# A minibinder against the helical face of OsmC

The binder covers a largely helical surface of the osmotically inducible protein OsmC from Herpetosiphon, where alanine, valine and tyrosine side chains lie among arginines and a histidine. It is a helical minibinder of 67 residues. All structures and outcomes here come from computer predictions, and none has been confirmed by experiment.

Target sequence: MRIFVTQANQLDLIFDAQAFGYPADLNPVQLQAAALVGCTAAVMERYAETAELDLTSTRLSIRWSFGSEPRRIDHYAIEVSLPTALTEARQAAVLRAAQHCTVHATLEHPPLIEIRQV

Starting binder sequence: SKELEALKAFVEDMLKSGLMMPDGIAEFLQEEVDYYEENANEENEEEYEAEKEINKEALDFLEELMQ

Folding the sequences together gives this model.
């Protein structure tokens, strides 16, 4: 299958002779985690760039676990290692900015999902 | 100031990119205001008051953009 960005807010997916082919060999569960940690990192980078902070050597990792009733991902843990050259105030600011990315907000306030035949 | 203009540019960048929504930007800026208010002491008072005011001004700027 192939995925196309067709507009700023639209992706199309077409079934073809191939099964699922995801970017970087990630499955849908991993792609969702990648979106969350990627959004987190993008906000951090943009804030740091604007505040003239050097985030060289910054590392992020994301882990997740499943809950029950219903069975779904019920916990994400994002671990961030920031450069020690940053002041405590700037480290805290970067981490506060990271909490407010759009993917965080979407997961904390889940959207309506509609599937329709056209 | 340069710092205020940089923070305003960050607000505009978040709105344009969609990486933060308006409510998220407002919450972040208010958290920065609260941080500088709560952590002010005799050694940093002038600096932290200035930082607090810069974030308050960025909040006002966001409110103007959302009208």
């Amino acid at each position: 299958m192939r995925i196309f960005v067709t507009q700023a807010n639209q992706l199309d997916l077409i079934f073809d002779a191939q099964a699922f082919g995801y970017p970087a060999d990630l499955n849908p569960v991993q792609l969702q985690a990648a979106a969350l940690v990627g959004c987190t990192a993008a906000v951090m980078e943009r804030y740091a760039e604007t505040a003239e902070l050097d985030l060289t050597s910054t590392r992020l990792s994301i882990r997740w676990s499943f809950g029950s009733e219903p069975r779904r991902i019920d916990h994400y843990a994002i671990e961030v290692s920031l450069p020690t050259a940053l002041t405590e105030a700037r480290q805290a600011a970067v981490l506060r900015a990271a909490q407010h990315c759009t993917v965080h907000a979407t997961l904390e306030h889940p959207p309506l999902i509609e599937i329709r035949q056209v | 100031s340069k710092e205020l203009e940089a923070l305003k540019a960050f607000v505009e960048d978040m709105l344009k990119s969609g990486l933060m929504m308006p409510d998220g930007i407002a919450e972040f800026l208010q958290e920065e205001v609260d941080y500088y208010e709560e952590n002010a002491n005799e050694e940093n008072e002038e600096e932290y008051e200035a930082e607090k005011e810069i974030n308050k001004e960025a909040l006002d700027f966001l409110e103007e953009l959302m009208q």

Binder helix 1 lies along the target's Arg46, Tyr47 and Thr50. The following loop runs past target Thr102, and helix 2 covers the target from Ala89 to His100. Each design is made from the best design so far, initially the starting sequence, and every replacement is in the binder.

## The surface around Tyr47

The first design combines M21E and F28Y. Binder Met21 rests against target Thr102, while Phe28 sits among the target's Tyr47, Arg96, Ala97 and His100. This binder is predicted to bind more weakly than the starting one. Its placement is uncertain, but both replacements add polar groups where nonpolar side chains made contact, which may be costly.

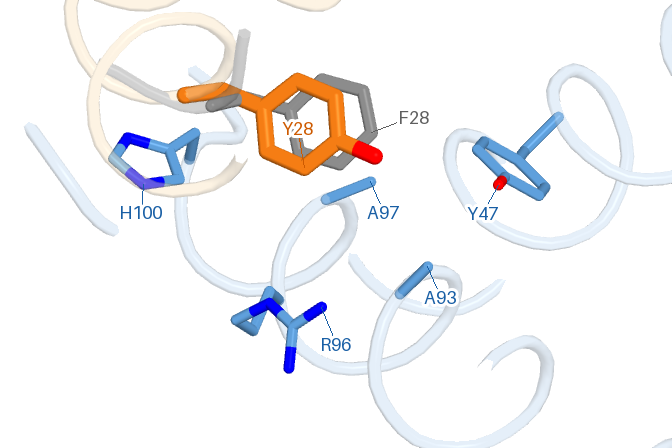
F28Y beside target Tyr47, Arg96, Ala97 and His100, with the old side chain gray, the new one orange and the target's residues blue. The close-ups each come from a single predicted structure, whose polar contacts are dashed; the text goes by what most predictions agree on, which may be fewer bonds.

Next come L7H, F10H and M14W, all in helix 1. Leu7 grazes target Thr50, Phe10 lies against Arg46, Tyr47 and Thr50, and Met14 meets Arg46. The modelled interaction loses much of its strength against the best design so far. No reliable arrangement emerges; polar histidines and a bulky tryptophan may disturb this hydrophobic face of the helix.

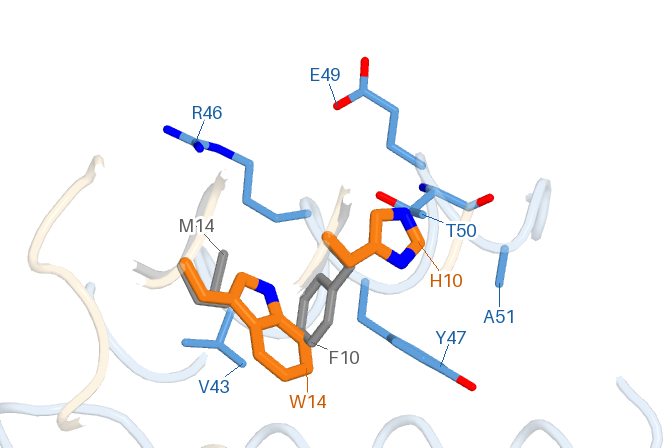
F10H and M14W laid onto the earlier pose, near target Val43, Arg46, Tyr47 and Thr50.

F10Y, G24Y and F28H alter both phenylalanines flanking target Tyr47, along with a glycine that brushes target His100. Together they are predicted to strongly disfavor complex formation. The new contacts cannot be trusted, though the result suggests that aromatic rings alone may not suffice, or that position 24 has little room.

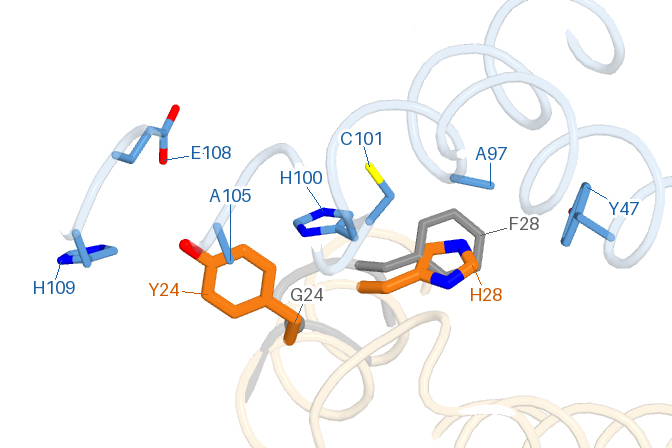
F28H and G24Y with target Tyr47, Ala97, His100 and Cys101.

Another design pairs F28V, at the ring lying over target Ala97, with Y48A, at a helix 3 tyrosine that just reaches target Ala89. Predicted binding is far weaker than for the best design so far, and the binder finds no dependable position. Valine may be too short to fill the phenylalanine's space, and losing Tyr48 could also loosen the binder's fold.

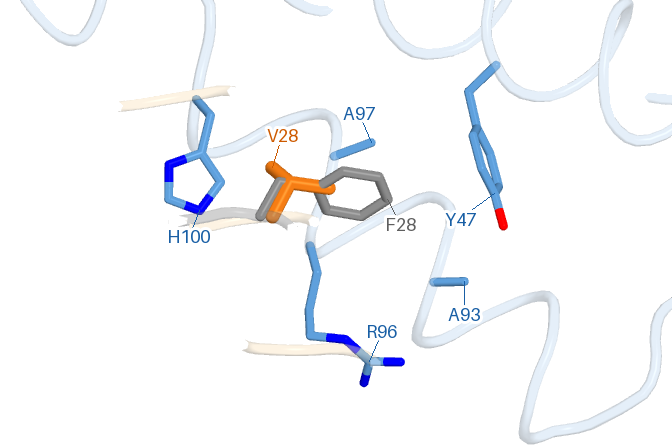
F28V laid onto the earlier pose, among target Tyr47, Ala93, Arg96, Ala97 and His100.

G18A accompanies F28H in the next design. The backbone of loop residue Gly18 forms a hydrogen bond to target Thr102, and Phe28 reaches from Tyr47 to His100. The computed interaction loses strength against the best design so far. With the pose unresolved, the cause could be either a polar ring in a hydrophobic site or a loop that needs glycine's flexibility.

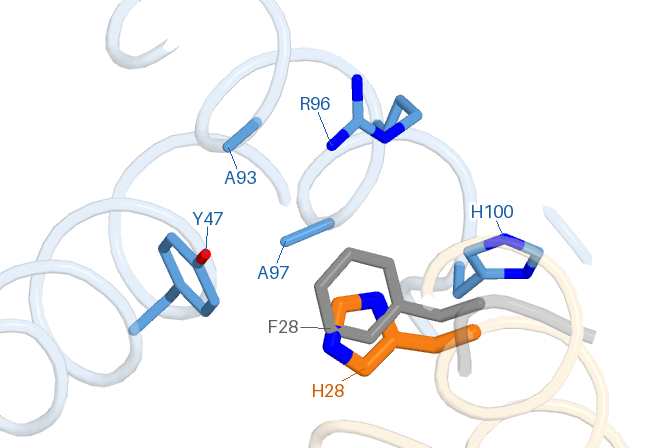
F28H among target Tyr47, Ala93, Arg96, Ala97 and His100.

F10Q and M14I change two binder residues that lean on target Arg46. The pair is expected to disfavor complex formation heavily, and no credible pose results. Glutamine lacks the flat nonpolar face of phenylalanine, while branched isoleucine may not reach as methionine does.

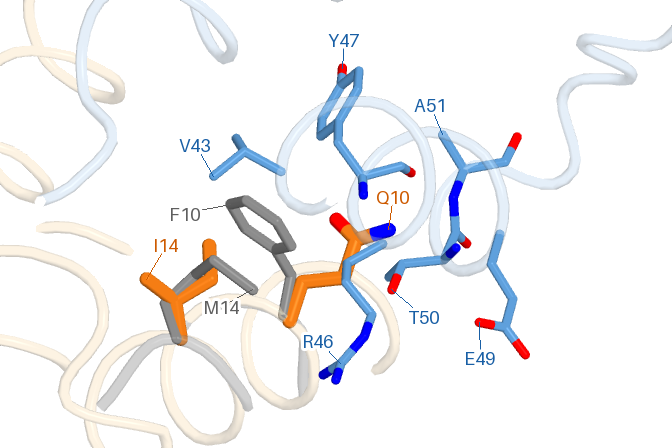
F10Q and M14I laid onto the earlier pose, beside target Val43, Arg46, Tyr47 and Thr50.

## Helix 2 at Arg96 and helix 1 at Thr50

A6P and E32Y affect different helices. Binder Ala6 skims target Thr50, whereas Glu32 lies on target Ala93 and forms a salt bridge with Arg96. This binder is predicted to bind far more weakly than the best design so far. Its position is unclear. Proline lacks the backbone hydrogen that a helix needs, so it may be responsible whatever the tyrosine does.

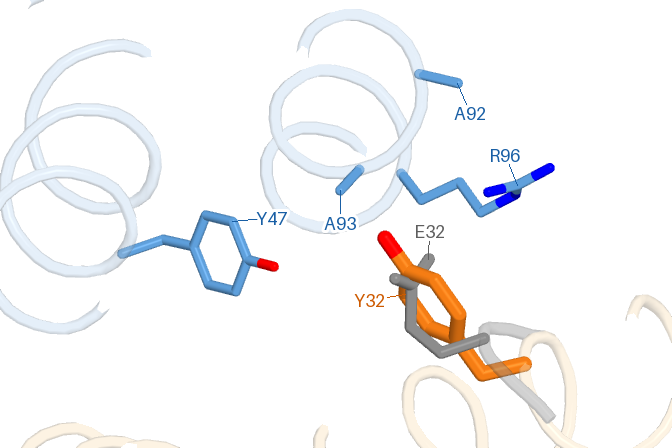
E32Y near target Tyr47, Ala92, Ala93 and Arg96.

The next design carries A6G, E27N and E32M. Besides the light Ala6 contact and the Glu32 salt bridge, these involve Glu27, which lies against target His100 and forms a hydrogen bond to it. The modelled interaction gains strength, and this becomes the best design so far, with all three replacements carried forward.

Gly6 still only grazes Thr50, and Asn27 touches His100 without the hydrogen bond. Met32 lies against Ala93 and Arg96, while binder Glu31 takes over the salt bridge to Arg96. Phe28 gains Ala93 but leaves His100, Met20 leaves Ala97, and Tyr35 leaves Arg96. Methionine plausibly suits the nonpolar Ala93 surface better than a carboxylate does, although no replacement is tested alone.

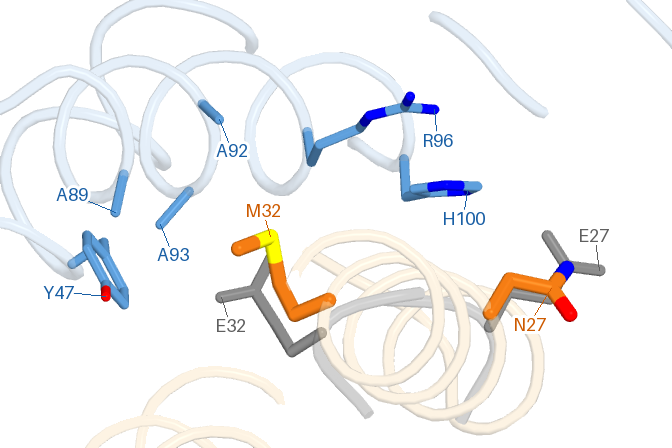
E32M and E27N with target Tyr47, Ala93, Arg96 and His100.

E3D, F10H and Y48N follow. Binder Glu3 pairs with target Arg90, Phe10 covers Tyr47 and its neighbors, and Tyr48 lightly meets Ala89. The combination is predicted to strongly disfavor complex formation, leaving no trustworthy pose. A shorter acid may struggle to reach Arg90, and both other positions lose hydrophobic surface.

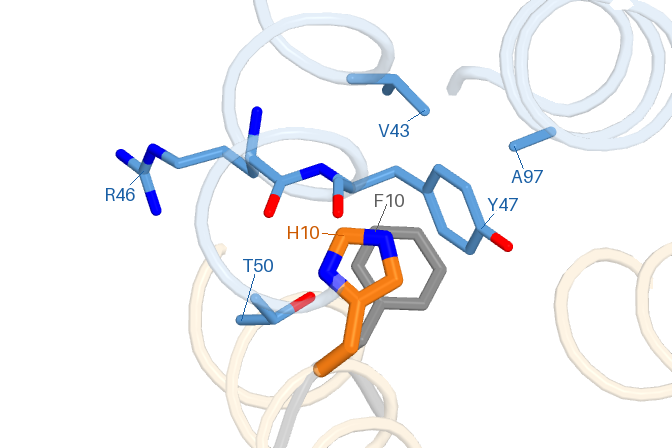
F10H laid onto the earlier pose, near target Val43, Arg46, Tyr47 and Thr50.

F10H appears again with N27S, which shortens the binder residue resting on target His100. Computed binding is much weaker than for the best design so far. His10 keeps Tyr47 and Thr50 but loses Phe10's contact with Arg46. Ser27 still touches His100, and Met20 regains Ala97. The smaller, more polar ring at position 10 is the likelier cause, since it seems to cover its site less fully.

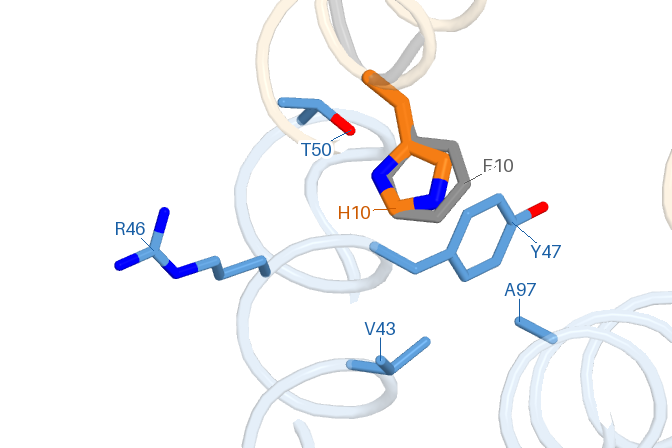
F10H beside target Val43, Arg46, Tyr47 and Thr50.

## The His100 edge and the charged rim

E3G, N27E and F28I change the binder's partner for target Arg90, its residue on His100, and the ring now contacting Tyr47, Ala93, Arg96 and Ala97. The predicted interaction loses considerable strength against the best design so far, and the complex is poorly defined. Glycine cannot form the salt bridge, and isoleucine may fit poorly in a space suited to a flat ring.

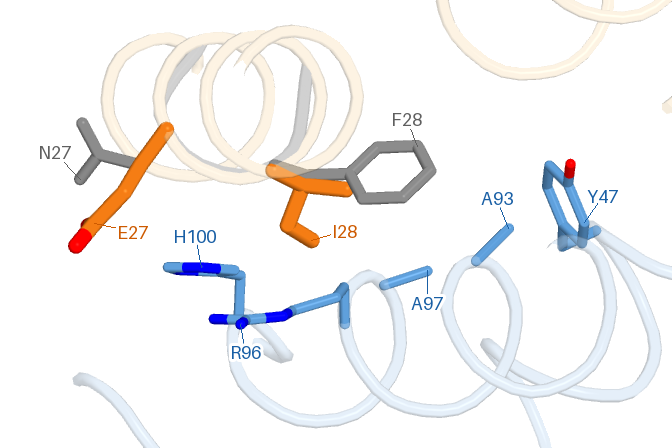
F28I and N27E laid onto the earlier pose, with target Tyr47, Ala93, Arg96 and His100.

G24T, N27Q and E31D surround target His100. Binder Gly24 brushes it, Asn27 rests on it, and Glu31 forms a hydrogen bond to it while pairing with Arg96. These replacements are expected to disfavor complex formation strongly.

Thr24 now lies against His100, but Gln27 hardly reaches it. Asp31 forms hydrogen bonds with His100 and, through a backbone contact, with Arg96, yet the salt bridge is gone. Other contacts shift, with Met20 trading Val43 for Ala97, Phe28 trading Ala93 for His100, and Tyr36 leaving Ala89. Aspartate may be too short to serve both partners as glutamate does.

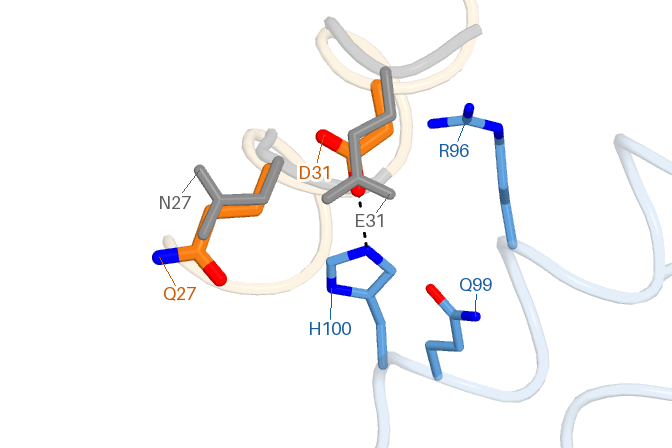
E31D and N27Q near target Arg96, Gln99 and His100.

G6M, F28L and E31Y replace the glycine near target Thr50, the ring over Ala97 and the acid paired with Arg96. This binder is predicted to bind more weakly than the best design so far. Met6 reaches Thr50 and Glu52, and Leu28 keeps the phenylalanine's partners. Tyr31 lies on Ala92 and Arg96, while Asn27 gains hydrogen bonds to Arg96 and His100. These additions apparently do not offset the lost salt bridge, the smaller side chain at 28 or Met32's departure from Arg96.

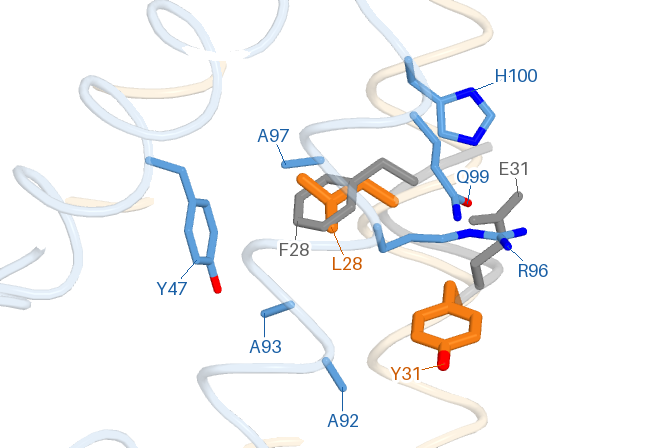
F28L and E31Y with target Tyr47, Ala92, Arg96, Ala97 and His100.

The next design combines K2E, M32E and K56R. Binder Lys2 forms a salt bridge with target Glu52, Met32 covers Ala93 and Arg96, and Lys56 has no lasting target contact. The modelled interaction loses strength against the best design so far. Glu2 puts a negative charge beside Glu52, and Arg56 makes no steady contact. Glu32 restores its salt bridge, but Phe28 leaves Ala93, Asn27 leaves His100, and Glu31 lies less closely against Arg96. Charge repulsion and the loss of methionine could each contribute.

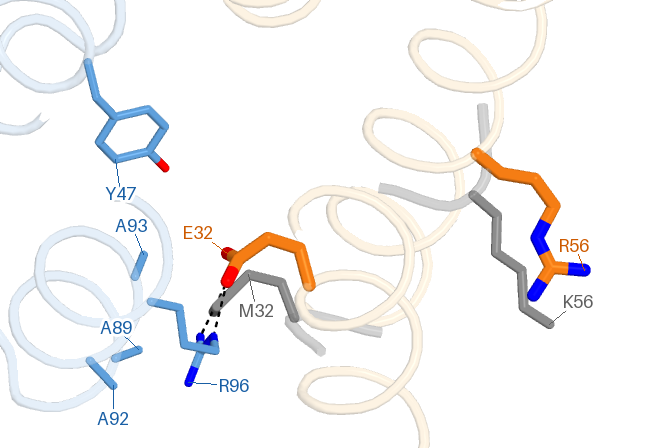
M32E and K56R, with target Tyr47, Ala89, Ala93 and Arg96.

G6S, N27T and E31Q alter the binder's contacts with target Thr50, His100 and Arg96. In the prediction, they disfavor complex formation relative to the best design so far. Ser6 adds a hydrogen bond to the Thr50 backbone, and Thr27 stays on His100. Gln31 keeps the His100 hydrogen bond but no longer engages Arg96. Because glutamine is nearly the size of glutamate, this suggests that charge matters here as well as length.

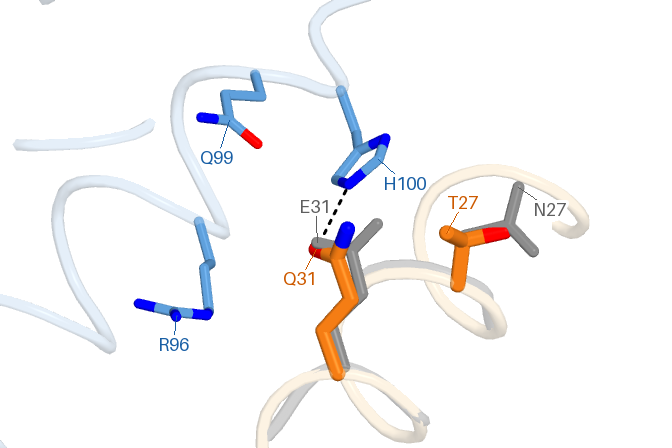
E31Q and N27T beside target Arg96, Gln99 and His100.

K2R, F10K and Y36A change the binder's partner for target Glu52, the ring against Arg46 and Tyr47, and a tyrosine resting on Ala89. Predicted binding is far weaker than for the best design so far, with no settled pose. Arginine preserves the charge at position 2, so more plausible causes are a lysine brought near Arg46 and the removal of both rings.

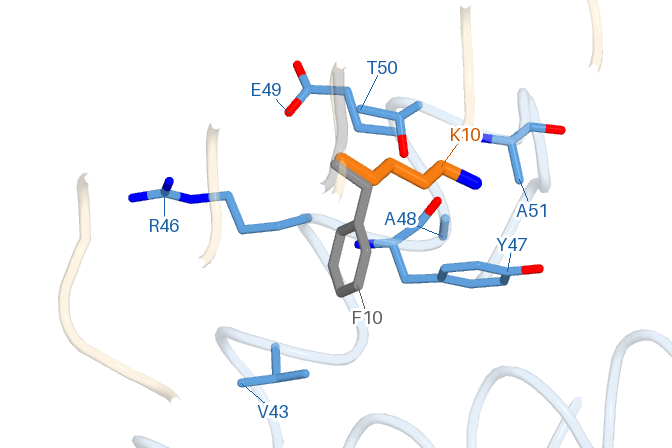
F10K laid onto the earlier pose, near target Val43, Arg46, Tyr47 and Thr50.

D13P and Y36W act at separate edges of the site. Binder Asp13 lies against target Arg46 in a salt bridge, and Tyr36 touches Ala89. The computed interaction loses much of its strength against the best design so far. The binder cannot be placed with confidence, so the tryptophan is hard to judge. Proline removes the charge pair and probably distorts helix 1.

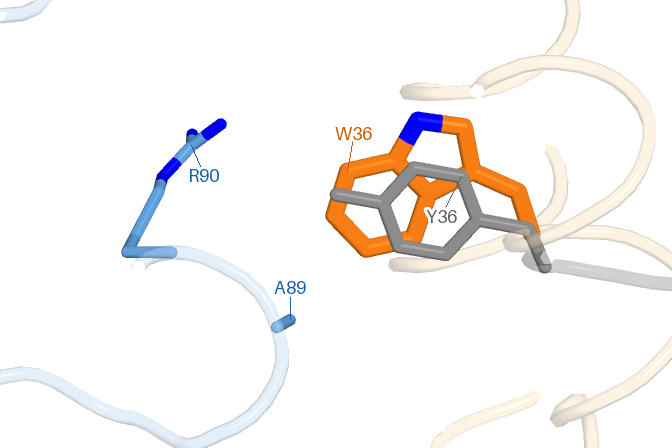
Y36W near target Ala89 and Arg90.

N27K changes the binder residue on target His100, and N41T changes a loop residue with no persistent target contact. The pair is predicted to favor complex formation over the best design so far, and both replacements are kept. Lys27 lies against His100, Thr41 makes no steady contact, and Met20 regains Ala97. Lysine's long hydrocarbon stem may suit the histidine ring, but the contacts do not clearly explain the gain, since Met20 also reaches Ala97 in designs that fare worse.

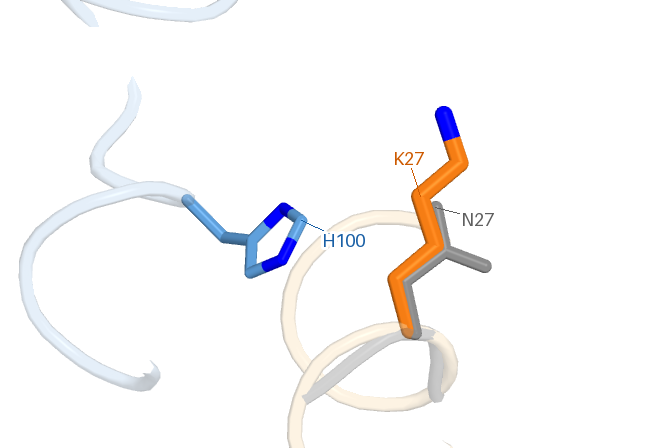
N27K beside target His100.

## The whole interface

The best design overall differs from the start by A6G, E27K, E32M and N41T. Its interface is modelled with confidence, and it is predicted to bind far more strongly than the starting binder.

Final binder sequence: SKELEGLKAFVEDMLKSGLMMPDGIAKFLQEMVDYYEENATEENEEEYEAEKEINKEALDFLEELMQ

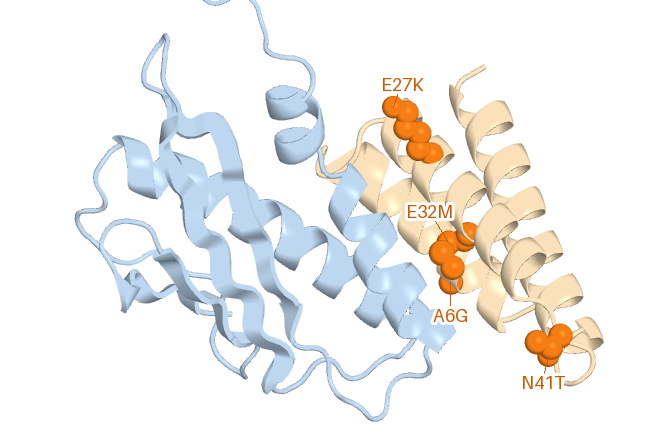
The whole final complex, with the target pale blue, the binder pale orange and the side chains that differ from the start as orange spheres.

The predictions favor a hydrophobic center built on binder Phe10, against target Arg46, Tyr47 and Thr50, and Phe28, against Tyr47, Ala93, Arg96 and Ala97. Every design that replaces either ring fares worse, though always with other changes present. Binder Met14 and Met20 extend this center over target Val43, and a flexible, nonpolar Met32 covers Ala93. Tyr35 and Tyr36 rest on Ala89, while the backbone of Gly18 and Leu19 forms hydrogen bonds with target Thr102.

Around the center, the predictions favor complementary charges: binder Lys2 with target Glu52, Glu3 with Arg90, Asp13 with Arg46, and Glu31 with Arg96. Position 31 appears to need both the length and the charge of glutamate. Lysine is the tentative preference at position 27, beside His100. The changes to avoid, on this computed evidence, are polar or smaller substitutes for the two phenylalanines, proline within helix 1, and an acid facing target Glu52.